The target is an ABM domain-containing protein from Actinomycetota, and the sequence used here may represent just one domain of it. The binding site is mostly helical, with neighboring loops and a few strand residues completing a surface that mixes alanines and larger hydrophobic side chains with scattered charges.

Target sequence: MAVIETHTFRLRAGADEEAFLQTDKLVQTAFIANQPGFVRRTTARGIDREWIVIVLWRSDADATAAAAVPHDSVAAFAGFTEAVATKRYTTLD

The starting binder was a nanobody (VHH): QVQLQESGGGLVQPGGSLRLSCAASGRTIKGNALSWFRQAPGKEREFVAVAMWSLGMTFYADSVQGRFTVSRDDAKNTVYLQMNSLKPEDTAVYYCAILEGNYFFTFKEYWGQGTQVTVSA

All the structures and binding outcomes described here were predicted by computation, and none was measured in an experiment. Residues are numbered sequentially along each chain, without an antibody numbering scheme.

In the starting model, the nanobody's framework residue F47 lay against target D16, A19 and F80 and shared a backbone hydrogen bond with target G14. In CDR2, M52, M57 and F59 gathered around target L26, while S54 hydrogen bonded to target D72. A33 in CDR1 rested on target A76. CDR3 reached the target's strands through F104 and F105, and its E109 formed a salt bridge with target R12. Each variant was made by mutating the best nanobody so far, the incumbent, and was compared with it.

The first variant, A33G, was expected to reduce affinity. Glycine removed the methyl group that had touched target A76, and it also allows the backbone more freedom. Either effect could have mattered, but the variant could not be placed reliably on the target, so its contacts were unknown.

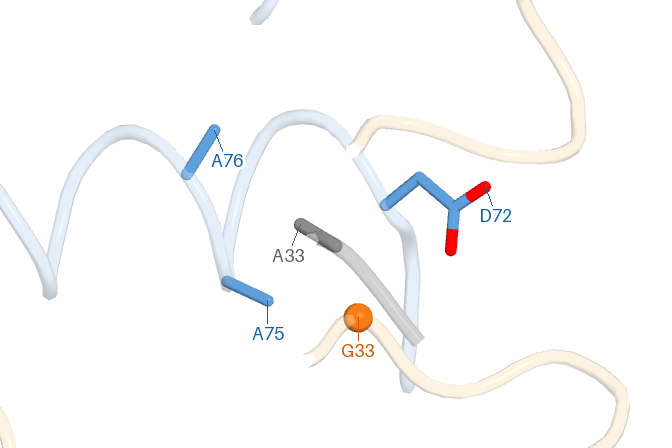
The binder's A33G mutation beside target D72, A75 and A76, with the old side chain in gray, the new one in orange and target residues in blue. The close-ups each come from a single predicted structure, whose polar contacts are dashed; the text follows the consensus of the predictions, so the two can differ.

S54N/L55S/F59N/E109D also lowered predicted affinity, and it gave no dependable binding geometry. In the incumbent, L55 packed against target H71 and F59 against target Q22, T23 and L26, and both became smaller and polar. The other mutations altered the hydrogen bond partner of target D72 and shortened the acid paired with target R12. No single change could be blamed.

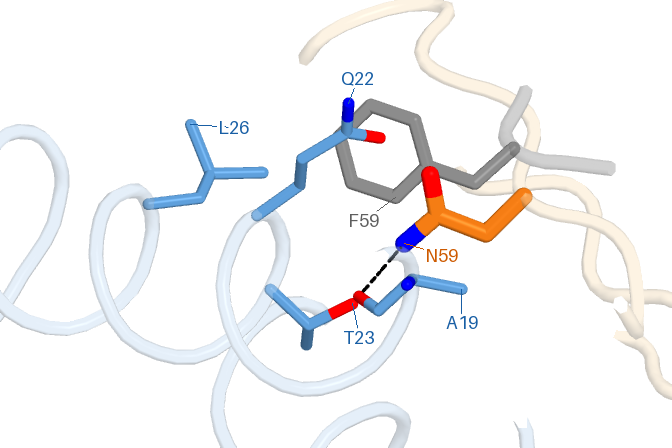
F59N in the binder, shown with target A19, Q22, T23 and L26.

With A33L, affinity was expected to fall. Leucine put a much longer side chain where alanine had met target A76. Crowding against the helix was a plausible cause, although there was no trustworthy model of the complex to confirm it.

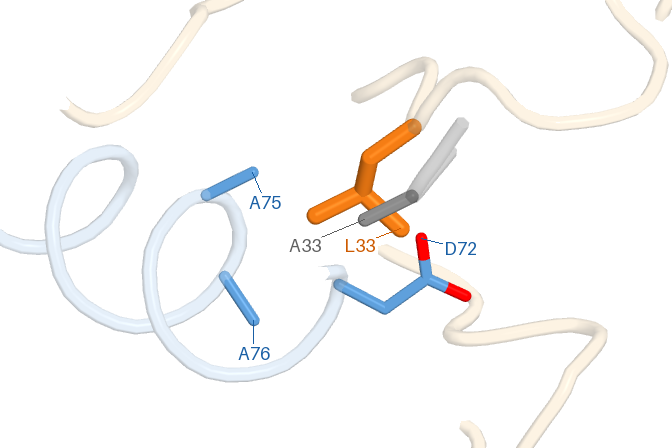
A33L in the binder, next to target D72, A75 and A76.

The combination L55I/N102D/F104M/E109L was predicted to weaken binding. It reshaped the side chain on target H71, added a negative charge near target A67 and V74, and removed the ring that lay against target E5, H7, A67 and T86. Leucine at binder position 109 also could not form a salt bridge with target R12. The variant's placement was uncertain, so these remained possible causes only.

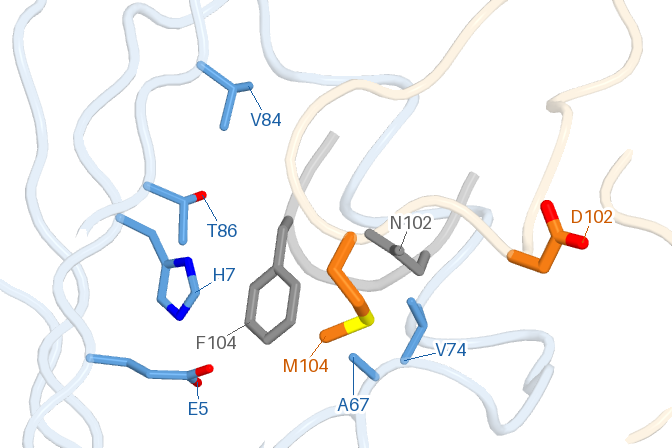
F104M and N102D, with the variant laid onto the earlier design's pose, near target E5, H7, A67, V74 and T86.

Next came M57F/F59H/Y103F/E109F, which was expected to reduce affinity. Binder positions 57 and 59 had both touched target L26, whereas Y103 had only grazed target H7, V55 and V74. Giving up the charge opposite target R12 or disturbing the packing around L26 might have been costly, but no clear pose emerged to show what had changed.

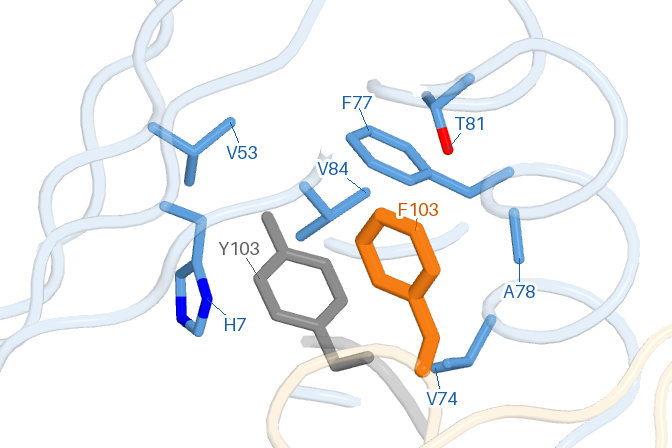
The binder's Y103F mutation among target H7, V53, V74, F77 and V84.

Predicted affinity dropped for S54K/G101L/Y103Q/F104G as well. The binder lost the hydroxyl that bonded to target D72, gained bulk near target V74, and gave up neighboring aromatic rings in CDR3, including the one packed on the target's strands. With no reliable structure for the variant, the effects could not be separated.

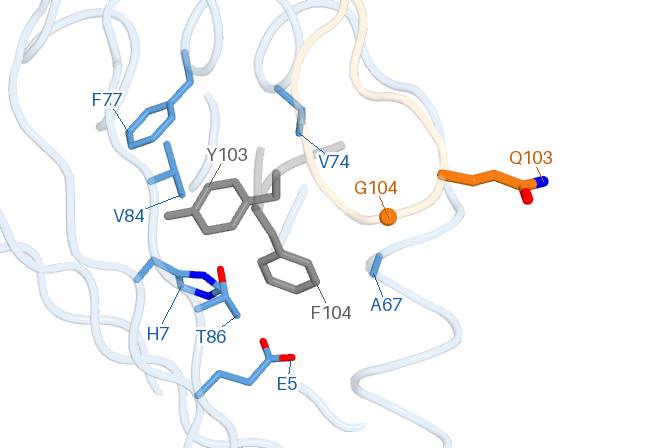
Y103Q and F104G, with the variant superimposed on the earlier design's pose, beside target E5, H7, A67, V74 and T86.

L55N/F59Q/Y103N/E109D was expected to bind less tightly than the incumbent. Polar amides replaced the side chains at target H71, around target L26 and near target V74, and the acid facing target R12 became shorter. A loss of buried hydrophobic surface was a reasonable guess, though the bound arrangement was unresolved.

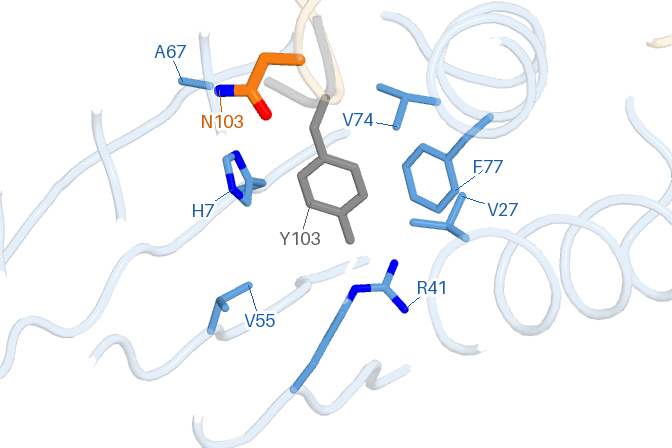
Y103N in the binder, with target H7, V27, R41, V55 and V74 around it.

For M57F/F59R/F105W/T106I, the prediction was reduced affinity. This set put a charge beside target L26 and a larger ring at target V84, while also changing binder M57, another neighbor of L26, and T106, which had no consistent partner. It produced no convincing pose, and the starting design remained the incumbent.

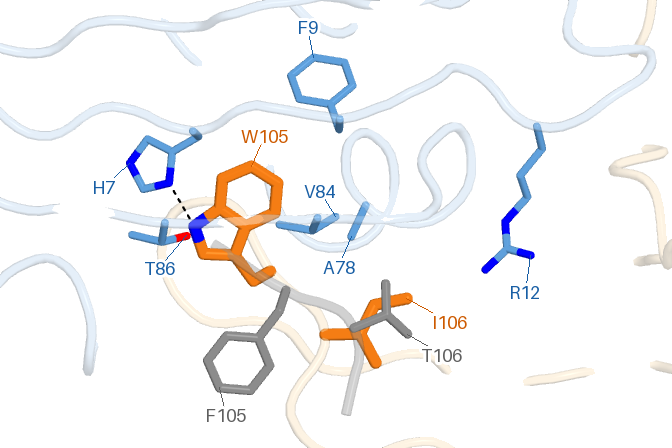
The binder's F105W and T106I mutations near target H7, F9, R12, A78, V84 and T86.

G31T, a single mutation in CDR1, was expected to enhance affinity greatly. Threonine only brushed target D72, as glycine had, so its own contacts did not explain the gain. Elsewhere, binder V50 picked up packing against target F80, and binder N102 gained a hydrogen bond to the backbone of target A67. Replacing a flexible glycine with a beta-branched residue may have steadied the loop and adjusted how the nanobody sat. G31T was carried forward.

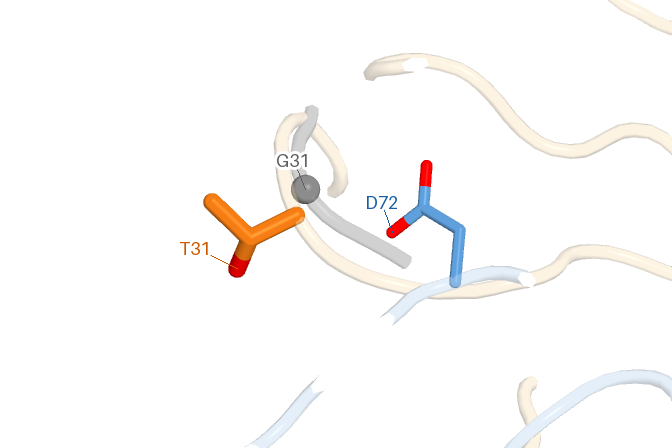
G31T in the binder, beside target D72.

On that background, A33V brought a large gain in predicted affinity. Alanine had packed against target A75 and A76, whereas valine met D72 and A76. In CDR3, N102, Y103 and F104 gained contacts with target V69, A67 and A78, respectively. Some interactions disappeared, including the backbone hydrogen bond from binder W53 to target D72 and the packing of binder M52 on target S73.

Valine's compact branch probably filled the space against the helix better than alanine without needing as much room as leucine, although leucine had been tested before G31T was present. The incumbent now carried G31T/A33V.

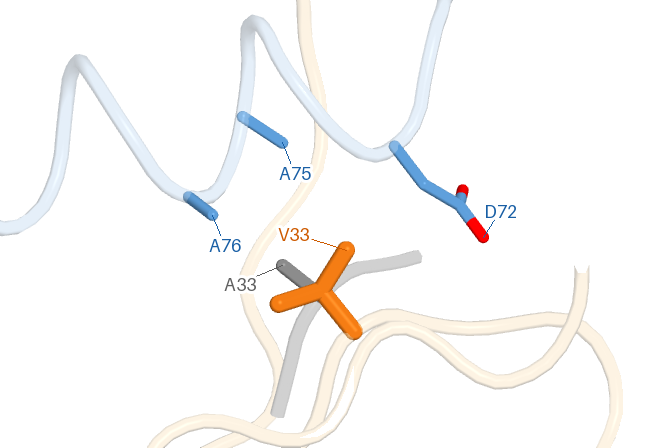
The binder's A33V mutation facing target D72, A75 and A76.

N102R left expected affinity essentially unchanged. Asparagine had hydrogen bonded to the backbone of target A67, A68 and V69. Arginine kept only the bond to A68, but it preserved the packing on A68, V69 and P70. Meanwhile, binder F104 traded target A78 for F9 and V53, and binder V50 lost target F80. The gains and losses may have balanced, and the variant was not kept.

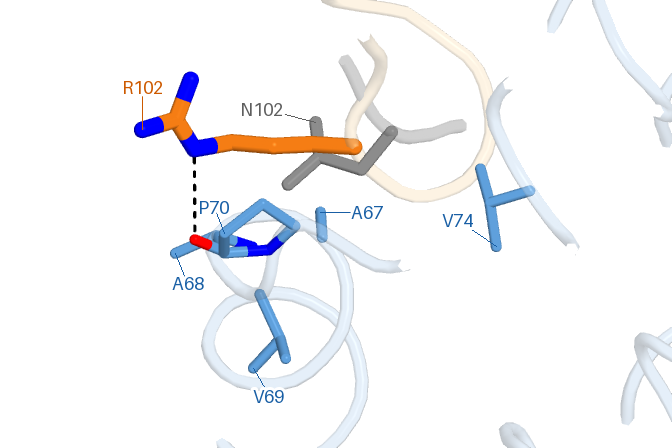
N102R in the binder, alongside target A67, A68, V69 and P70.

M57K/L99F/N102R/F104G was expected to enhance affinity. Binder L99 had only skimmed the target, but phenylalanine packed against target R12, A78 and G79, where the small helix residues plausibly left room for a flat ring. K57 retained the contact with target L26, as lysine's long hydrocarbon stem allows, and R102 bonded to the backbone of target A68.

Removing the F104 ring sacrificed packing on target H7, F77, A78 and V84, but G104 formed a backbone hydrogen bond with target T86. Its neighbor Y103 left target A67, reached V27 and hydrogen bonded to R41, suggesting that CDR3 had settled differently. No mutation could take sole credit: N102R had been neutral alone, and F104G had appeared earlier in an unfavorable set. All four passed into the new incumbent.

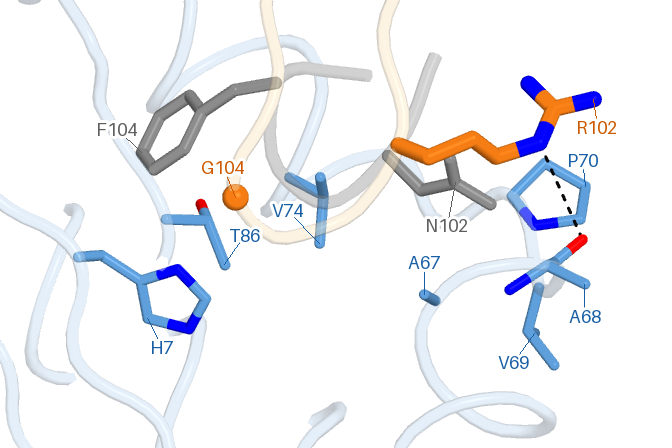
The binder's N102R and F104G mutations with target H7, A67, A68, P70 and T86.

R102P made little difference to predicted affinity. Proline gave up arginine's packing on target A67, A68 and P70 and its hydrogen bond to A68, keeping only glancing contact with A67 and V74. Binder Y103 also lost target V55. The arginine contacts therefore seemed dispensable, unless proline's rigidity made up for them. The incumbent kept R102.

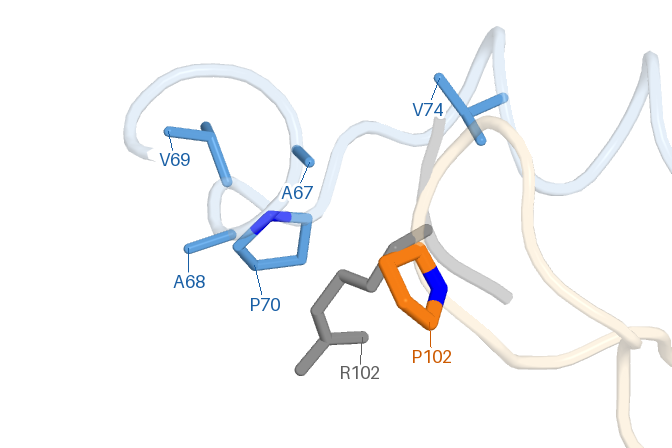
R102P in the binder, near target A67, A68, P70 and V74.

At the same position, R102Y was expected to reduce affinity. Tyrosine packed against target A68, V69 and P70 without the hydrogen bond, but proline had lacked that bond at no apparent cost. A likelier explanation lay next door, where binder Y103 lost target V27 and G104 lost its bond to target T86. The bulky ring may have displaced the loop, outweighing a new backbone bond from binder S54 to target D72.

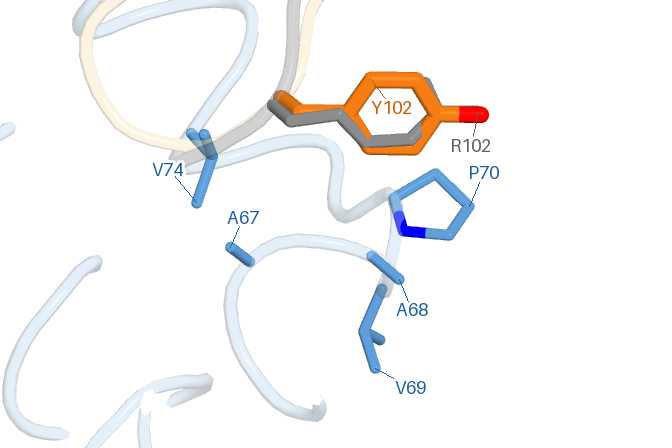
The binder's R102Y mutation beside target A68, V69 and P70.

With T106S, modelled affinity stayed about level. Threonine had packed against target A78, while serine, a methyl group smaller, had no lasting contact. Binder Y103 again lost target V55. Neither interaction appeared to contribute much, and the incumbent stood.

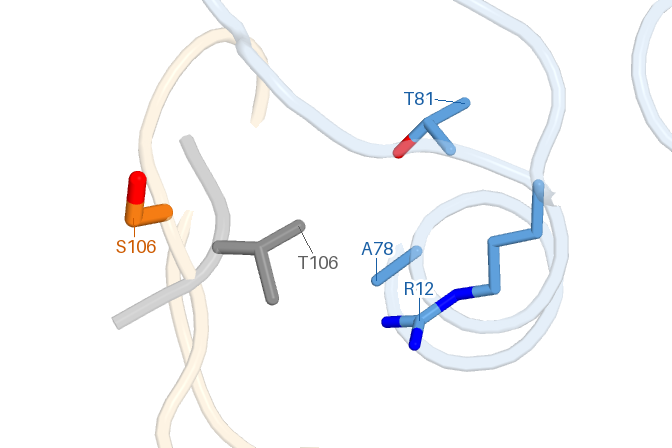
T106S in the binder, shown with target R12, A78 and T81.

V33Y was predicted to reduce affinity sharply. Valine in the incumbent touched target D72, A75 and A76, and tyrosine kept only the alanines. A potentially repulsive approach between binder D62 and target E18 also disappeared, without rescuing the variant. These modest changes hardly accounted for so large a drop, but the ring was probably too big to sit comfortably against the helix.

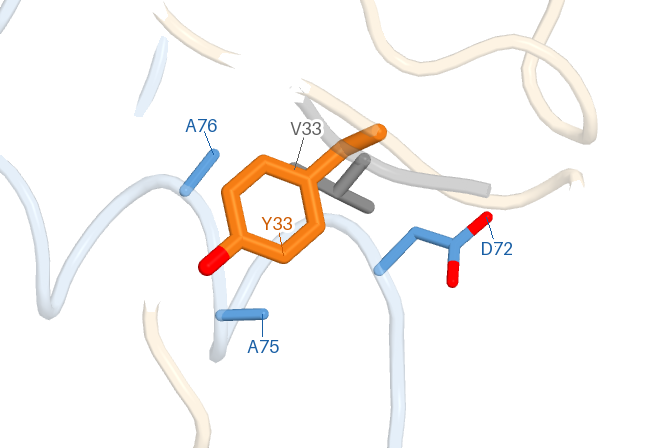
V33Y in the binder, opposite target D72, A75 and A76.

T106P was expected to leave affinity much as it was. Like serine, proline lost the contact with target A78, and binder Y103 came away from target V55. That such different replacements were tolerated suggested that the interface depended little on this side chain. Threonine stayed.

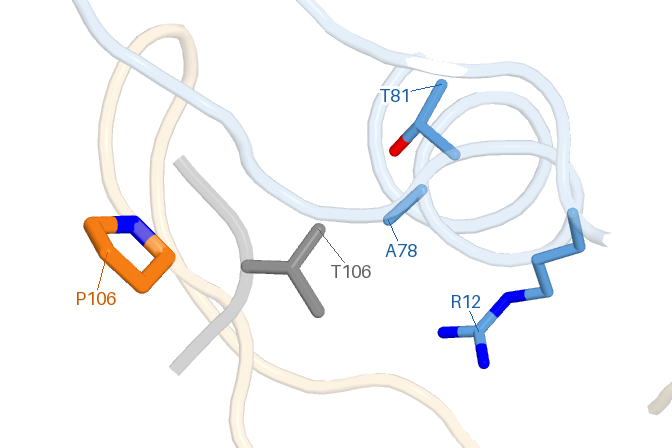
The binder's T106P mutation near target R12, A78 and T81.

Combining V33I/L55S/F99Q/F105L led to a steep fall in expected affinity. Polar residues replaced binder L55, which had packed on target H71, D72 and S73, and F99, which had covered target R12, A78 and G79. Position 33 grew, while F105, only loosely in touch with target V84 and T86, shrank. Lost hydrophobic packing was a plausible cause, but the variant could not be positioned with any certainty.

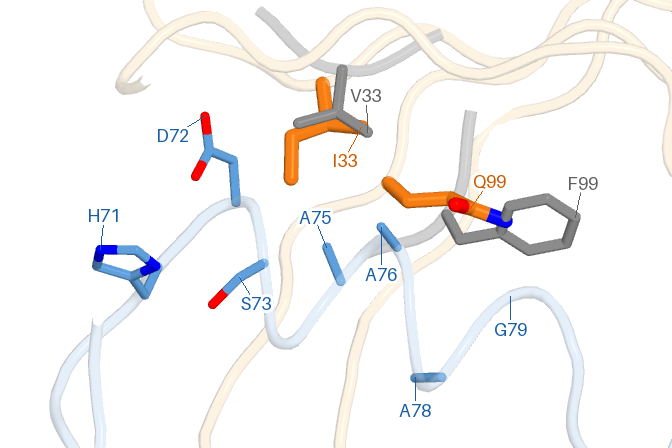
V33I and F99Q in the binder, with target D72, A75, A76, A78 and G79.

V33I on its own was expected to reduce affinity. Isoleucine touched the same target residues as valine, D72, A75 and A76, yet binder L55 lost target D72 and binder F99 lost target R12 and A78. One extra carbon may have been enough to push neighboring loops away from the surface. The penalty was smaller than in the combined variant, suggesting that the other mutations there had added to the damage.

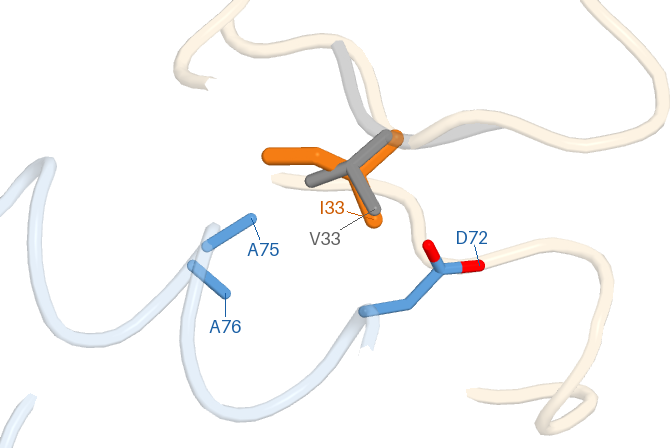
The binder's V33I mutation against target D72, A75 and A76.

The best design overall carried G31T/A33V/M57K/L99F/N102R/F104G. It had a confidently modelled interface and was expected to bind far more strongly than the starting nanobody.

Final sequence: QVQLQESGGGLVQPGGSLRLSCAASGRTIKTNVLSWFRQAPGKEREFVAVAMWSLGKTFYADSVQGRFTVSRDDAKNTVYLQMNSLKPEDTAVYYCAIFEGRYGFTFKEYWGQGTQVTVSA

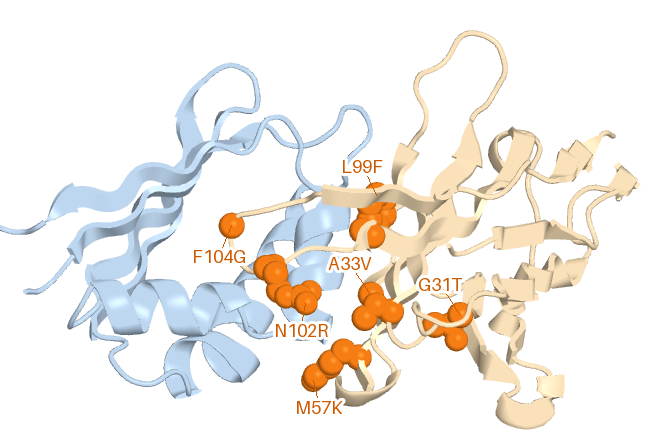
The whole final complex, with the target in pale blue, the binder in pale orange and side chains that differ from the start as orange spheres.

For this target, the predictions most clearly favored two features of CDR1: threonine over glycine at binder position 31, and valine at 33 against target D72, A75 and A76. Position 33 appeared to have a narrow size window, with glycine and alanine too small and isoleucine, leucine and tyrosine too large.

In CDR3, they favored a combination of F99 over target R12, A78 and G79, G104 with its backbone bonded to target T86, and Y103 lying among target H7, V27, F31, I32, V55 and V74 while hydrogen bonding to R41. Binder position 102 accepted asparagine, arginine or proline but fared worse with tyrosine, and 106 accepted threonine, serine or proline.

The favored design also kept framework F47 against target A19 and F80, hydrophobic M52 and F59 around target L26, L55 on target H71, the S54 hydrogen bond to target D72 and the E109 salt bridge to target R12. None of these was tested alone, but every set that changed binder position 54, 55, 59 or 109 lowered predicted affinity. The predictions thus favored preserving those contacts, and avoiding both polar substitutes for the hydrophobic residues at 55 and 59 and extra bulk at 33.